Q: The target is a peptidoglycan domain protein with this sequence: MKKTFDELFEGVIRHEGYYANVTGDKGGETYMGIARNLHPDWEGWAVIDVYKSEVGRIKHNAKIEIPGLTFLVKEFYRHTFYHKYRIESINHEALQEIIFDWCVNSGYWGSCGVQKVLNRFFDSDLKLDGIIGNKTIAAINASNPEQLFNAIKAARIHYYEVIARKGENAKFLDGWLRRVERILFSYQGVQN

The starting design is an 83-residue minibinder: DQARDDLKYFIQDQKNGLQQSIRAIGDDEDDAAIKALLEAVADLSDEWFDAVDDMDEEQMEALRDALAELGEALWDLLLDGNQ

In silico complex, binder last:
């Protein structure tokens, strides 16, 4: 059973703020997780620039309510993550969700982390290039879904624990762990 | 052509990962040498990215293989290769 892009997008976007322009942040201006310094050609920046010219300074975490902007954000995530990492080609919805979320959150380290898990525990011989090609998709879809899900979840937790020991990152660990802990292999039997 | 675009994206994606790790290390003196290595590789990534436009298929495959080996080494170095 598979999830739609819209379902997967809603899962990841809840963790992203709206507008930010924090001095010293190497990403620069950011909107819903899209950093201007990394993605200067994103069409949404033209929309945001027009809005900025009308209101002056955009308030931290402001949701910019211009028609079509959310569509441009969705198209960015669809192409940059969902299509790039071939999430549509993954057969099991729990694997789609945890892989998509990690790749959105951690980029290269996320996609390489999935390949590393497959090599270490699922008898694969993938290059750690972060390219989710035919071999990686085949390995994902041939694996026992729950075993692979649990291995990916554990690898992602370890990733956060390692980076939390560096610099001033310890304060973020609880939030990172809560994000990954909310992703379940099955939501059946889970009630609000 | 698709292979060329995929390789350019790989280079940029790996560079972004290196920058993320550089930021995570911050001013930690225990990892200062690793940080300097990551910064040097990240600086070279722009040159590799531009060079892809002039590569033939054999050259692109060689670069892809080298960057994949670098990725393996970086994973082991940064995220505990004793697994």

Where do the two meet?

A: Mainly along the binder's first and third helices. These cover the target's Y108 and W109, while charged binder side chains pair with its K84, K116, K127 and D129. All the structures are computed, and every effect on binding is predicted from them rather than measured. Each candidate is built on the best design so far, called the template, and compared with it.

Q: Does combining R to N at position 64, D to W at 65 and W to L at 75 reduce the binder's affinity?

A: Yes, predicted affinity falls sharply. In the template's third helix, R64 and D65 form salt bridges with the target's D129 and K127, and W75 lies against its W109, C112, G113 and K116. The candidate cannot be placed reliably, and the blame cannot be divided among its replacements.

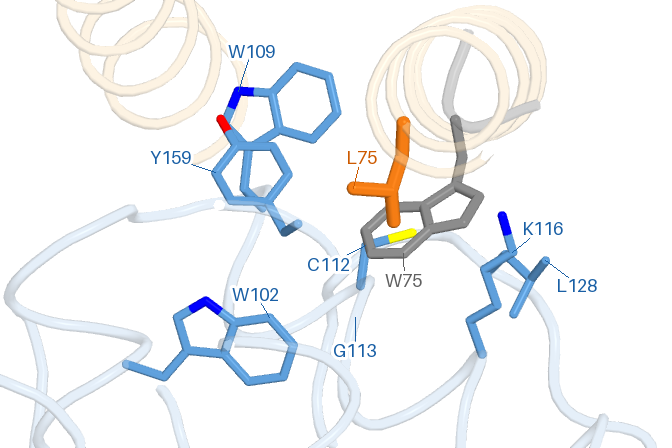
W to L at position 75, with the old side chain gray, the new one orange, and target residues including W109, C112 and K116 blue. The close-ups each come from a single predicted structure, whose polar contacts are dashed; the text counts only contacts that most of the models share.

Q: Is binding lost with just R to K at position 64?

A: Yes, predicted binding declines steeply. Lysine keeps the positive charge, so arginine's reach or branched tip may matter for meeting the target's D129 in this template. No dependable model of the complex is available to confirm that.

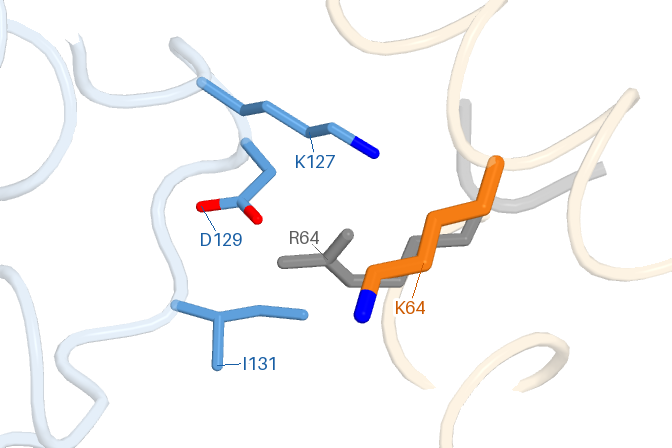
R to K at position 64, beside the target's K127, D129 and I131.

Q: Would A to Y at position 24 hurt the binder's grip?

A: Yes, it is expected to weaken binding. A24, late in the first helix, makes a backbone hydrogen bond with the target's N169. That bond needs no large side chain, and a ring may crowd it, though the candidate's placement is uncertain.

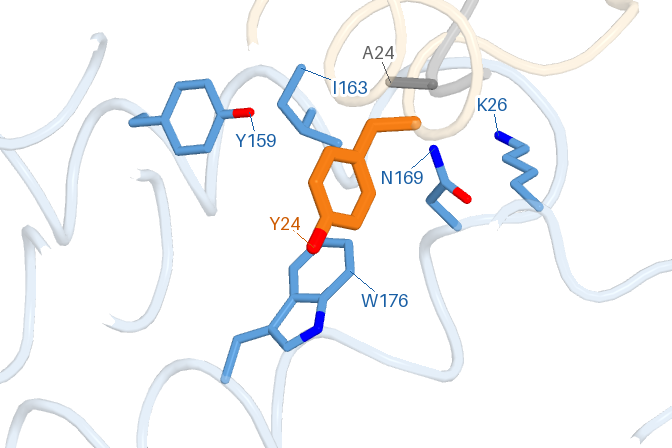
A to Y at position 24, with the target's Y159, I163 and N169.

Q: Does A to M at position 68 reduce affinity?

A: Yes, computed affinity drops a long way. The binder's A68 rests against the target's loop residues K127 and D129. No clear binding arrangement emerges with methionine, which may be too long for so close an approach.

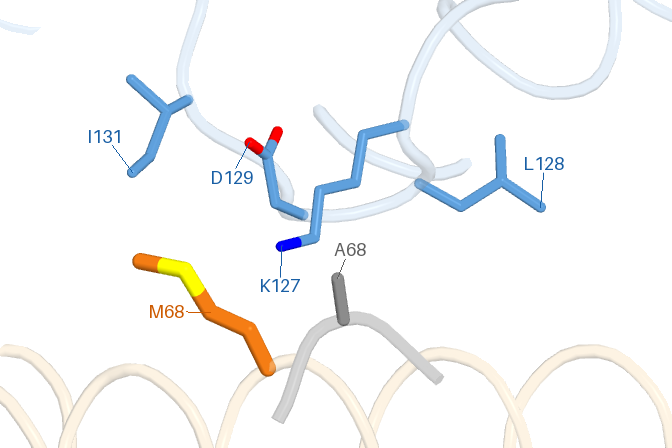
A to M at position 68, near the target's K127, L128 and D129.

Q: Is binding lost with W to F at position 75?

A: Yes, modelled binding declines greatly. Phenylalanine is still aromatic, but probably cannot fill the space tryptophan occupies against the target's W109, C112, G113 and K116. Where the smaller ring sits is unresolved.

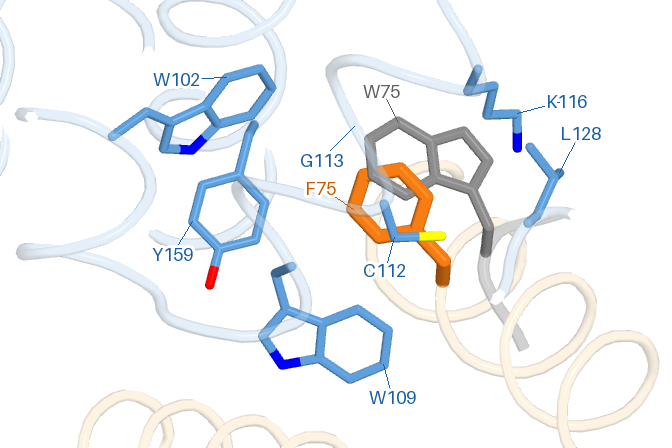
W to F at position 75, among the target's W109, C112, G113 and K116.

Q: Would S to F at position 21, A to V at 68 and L to F at 78 together hurt the grip?

A: Yes, the prediction is much weaker binding. The binder's S21 hydrogen-bonds to the target's W109, and its L78 leans on the same residue. All three replacements add bulk, and the first also removes a hydroxyl. Crowding is plausible, but there is no trustworthy structure to locate it.

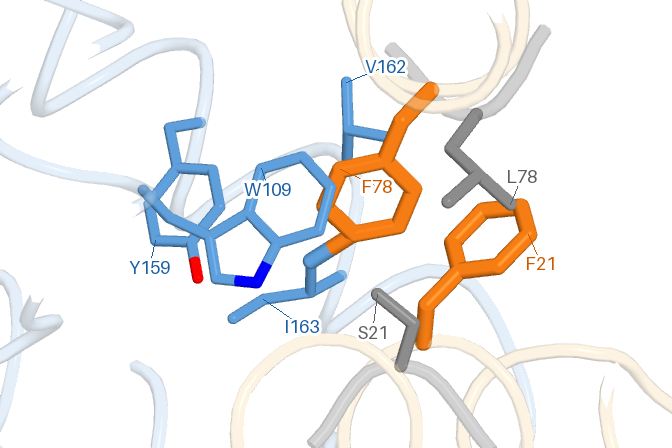
L to F at position 78 and S to F at 21, with the target's W109, Y159, V162 and I163.

Q: Does affinity fall with Q to M at position 20, L to T at 78 and D to H at 80?

A: Yes, predicted affinity falls heavily. In the template, Q20 only grazes the target around S106 and W109, as D80 does at H158. Threonine may give up leucine's hydrophobic contact with the target's W109, but its effect is not isolated and the new contacts are unknown.

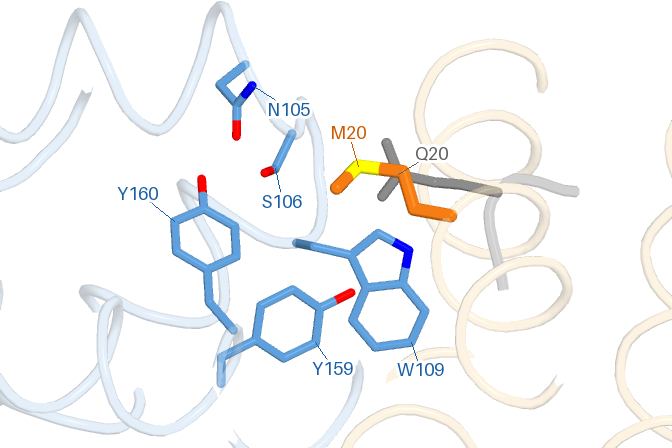
Q to M at position 20, near the target's N105, S106, W109 and Y159.

Q: Is binding lost with I to M at position 25?

A: No, predicted binding is about the same, and the template stays. This binder loop residue brushes the target's K166 and G167 as isoleucine, and only G167 as methionine. Elsewhere, binder W75 gains contact with target L128, while binder D31 loses its salt bridge to target K166. These changes may offset each other.

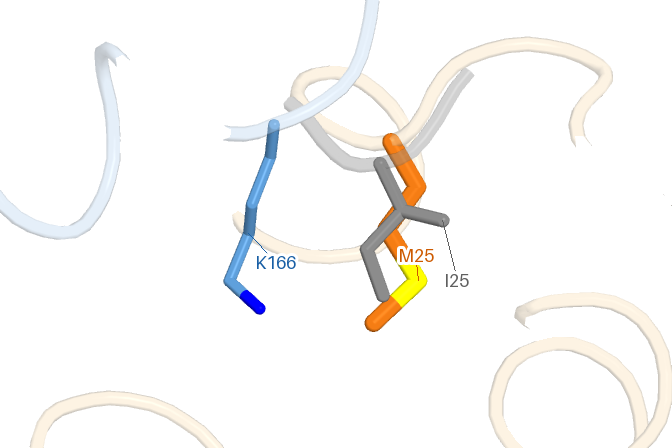
I to M at position 25, beside the target's K166.

Q: Would D to E at position 65 hurt the grip?

A: Yes, it is expected to weaken binding greatly. Aspartate pairs with the target's K127, and glutamate carries the same charge one carbon farther out. Spacing may therefore matter, although the candidate has no reliable placement to show it.

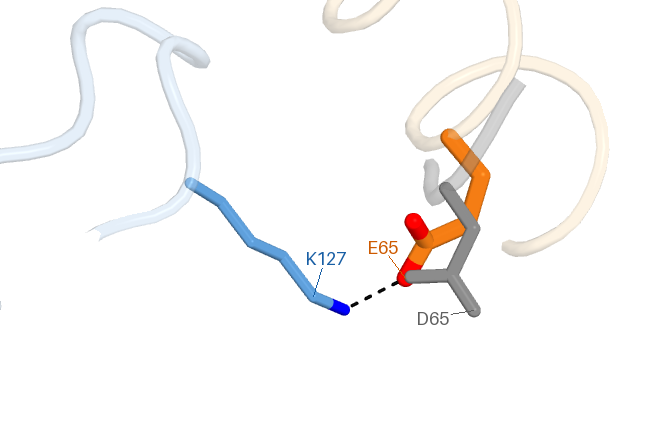
D to E at position 65, beside the target's K127.

Q: Does Q to E at position 14 reduce affinity?

A: Yes, computed affinity decreases sharply. Q14, in the first helix, lies against the target's Y108 and hydrogen-bonds to it. Glutamate is similar in shape, but lacks the amide's hydrogen-bond donor and brings a charge beside the ring. Either could be costly, and the uncertain structure cannot distinguish them.

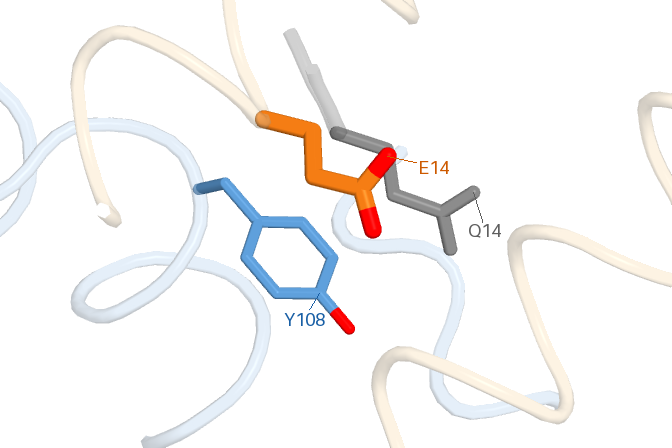
Q to E at position 14, beside the target's Y108.

Q: Is binding lost with L to I at position 79?

A: No, predicted binding improves, and this candidate becomes the template. Leucine, late in the third helix, contacts the target's W109, Y159 and V162. Isoleucine keeps only Y159 of these, along with the backbone hydrogen bond to target H158, while binder W75 gains target L128. The helix may settle better, but that same contact appears with methionine at 25 without benefit, so the explanation is incomplete.

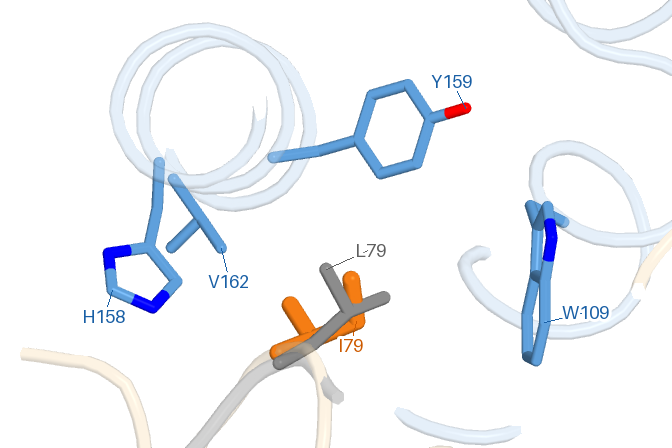
L to I at position 79, with the target's W109, H158, Y159 and V162.

Q: Would Y to E at position 9 hurt the grip?

A: No, it is predicted to improve it, and E9 joins I79 in the template. Tyrosine at this first-helix position has no lasting contact with the target. Glutamate forms a salt bridge with the target's K84, which likely accounts for the gain.

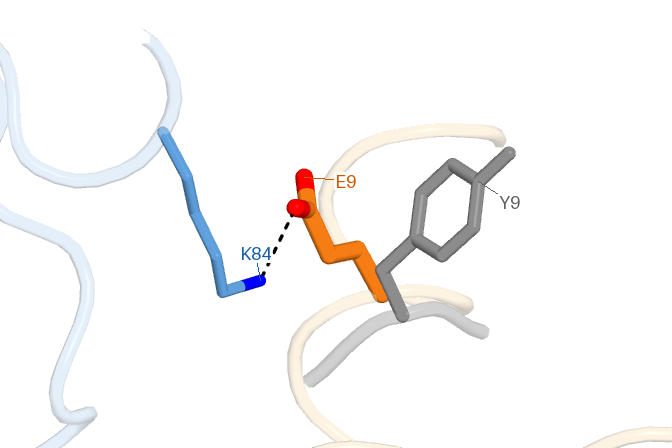
Y to E at position 9, beside the target's K84.

Q: Does combining A to Q at position 68, L to I at 74 and I to L at 79 reduce affinity?

A: Yes, modelled affinity is far lower. In the template, A68, L74 and I79 rest on the target's K127, W109 and Y159, respectively. The candidate enlarges residue 68, reshapes 74 and undoes the favorable replacement at 79. Any of these could contribute, and its position on the target is unsettled.

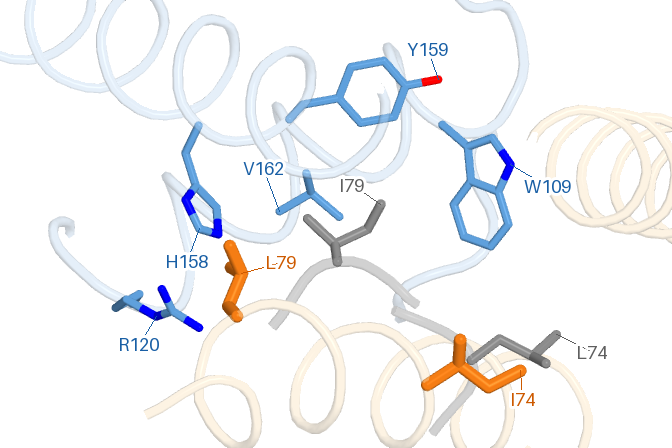
I to L at position 79 and L to I at 74, overlaid on the template's pose, with the target's W109, H158 and Y159.

Q: Is binding lost with L to V at position 18?

A: No, binding is predicted to strengthen, so V18 is carried forward. Leucine makes no consistent target contact, and valine merely skims the target's W109. The contacts do not explain the gain, though a smaller side chain might adjust how the first helix sits within the binder.

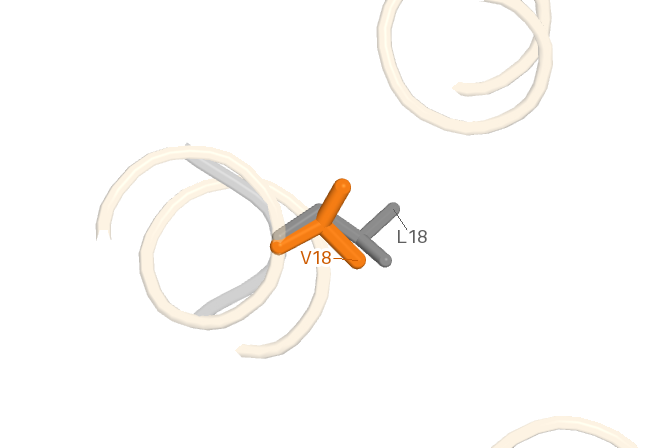
L to V at position 18, with no target residue near enough to draw.

Q: Would F to N at position 10, R to A at 23 and Q to S at 83 together hurt the grip?

A: No, the computed grip improves, and all three enter the template. F10 lies against the target's D129 and I131. Asparagine keeps the I131 contact and hydrogen-bonds to the backbone of D129, a suitable partner for an amide. Alanine at 23 gives up contact with the target's K26, and the binder's last residue, previously unengaged, now lightly touches target H158 and R165.

The new hydrogen bond may help, but no replacement can be credited alone. Binder R64 also loses its salt bridge to D129, so that pairing appears dispensable in this setting.

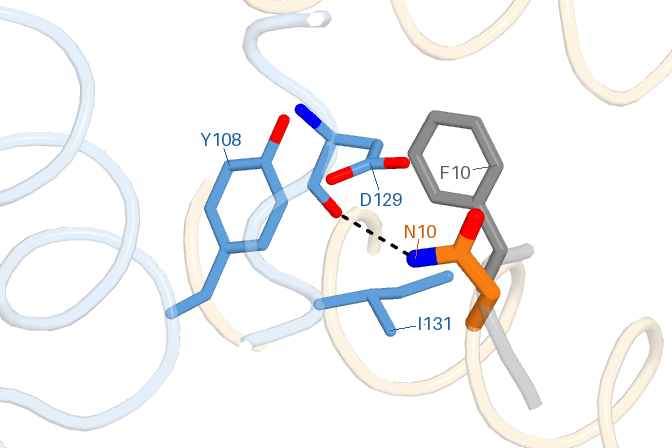
F to N at position 10, with the target's Y108, D129 and I131.

Q: Does affinity fall with Q to S at position 20, A to Y at 68 and W to F at 75?

A: Yes, predicted affinity drops steeply. Serine keeps a faint contact with the target's W109 but loses those with S106 and Y159. Tyrosine lies on target K127 and L128, where alanine meets K127 and D129. Phenylalanine retains most of tryptophan's neighbors but misses target W102.

Binder I79 gains contact with target W109, and binder D80 a backbone hydrogen bond to target H158, yet these do not compensate. The outcome fits the single replacements at 68 and 75, without showing which matters more here.

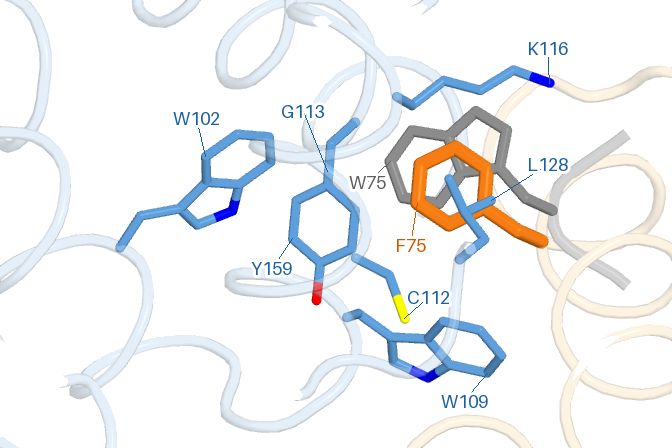
W to F at position 75, with target residues including W102, W109 and L128.

Q: Which design is best overall?

A: The template carrying E9, N10, V18, A23, I79 and S83. It is predicted to bind far better than the start, with a confidently modelled interface. Its sequence is: DQARDDLKENIQDQKNGVQQSIAAIGDDEDDAAIKALLEAVADLSDEWFDAVDDMDEEQMEALRDALAELGEALWDLLIDGNS

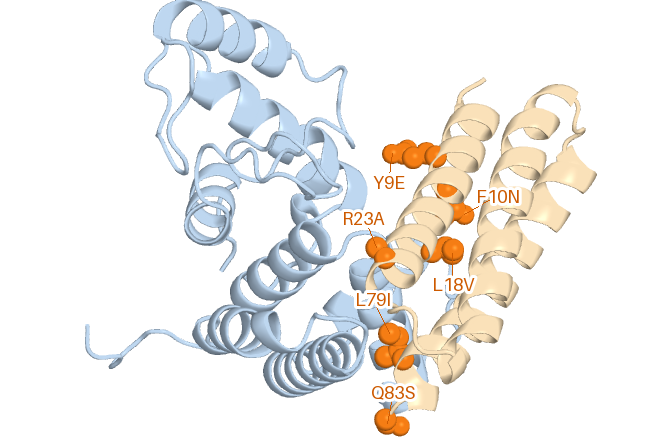
The final complex, with the target pale blue, the binder pale orange, and side chains that differ from the start as orange spheres.

Q: What does this target want from a binder?

A: The predictions favor a hydrophobic center around the target's W109, supplied by the binder's L74, W75 and L78, with isoleucine at 79 against target Y159. Along the first helix they favor hydrogen bonding: Q14 to target Y108, G17 and S21 to target W109, and possibly N10 to the backbone of target D129. Valine is preferred to leucine at 18, for unclear reasons.

Around that center, acidic side chains suit the target's lysines. The binder's E9 and D13 meet K84, its D31 meets K166, its E61 and D65 meet K127, and its E72 and D76 meet K116.

The predictions argue against bulky replacements for the binder's A24 or A68, and against shrinking W75. They also disfavor lysine at 64 and glutamate at 14 or 65, where seemingly mild changes in shape, charge or length carry a large predicted cost.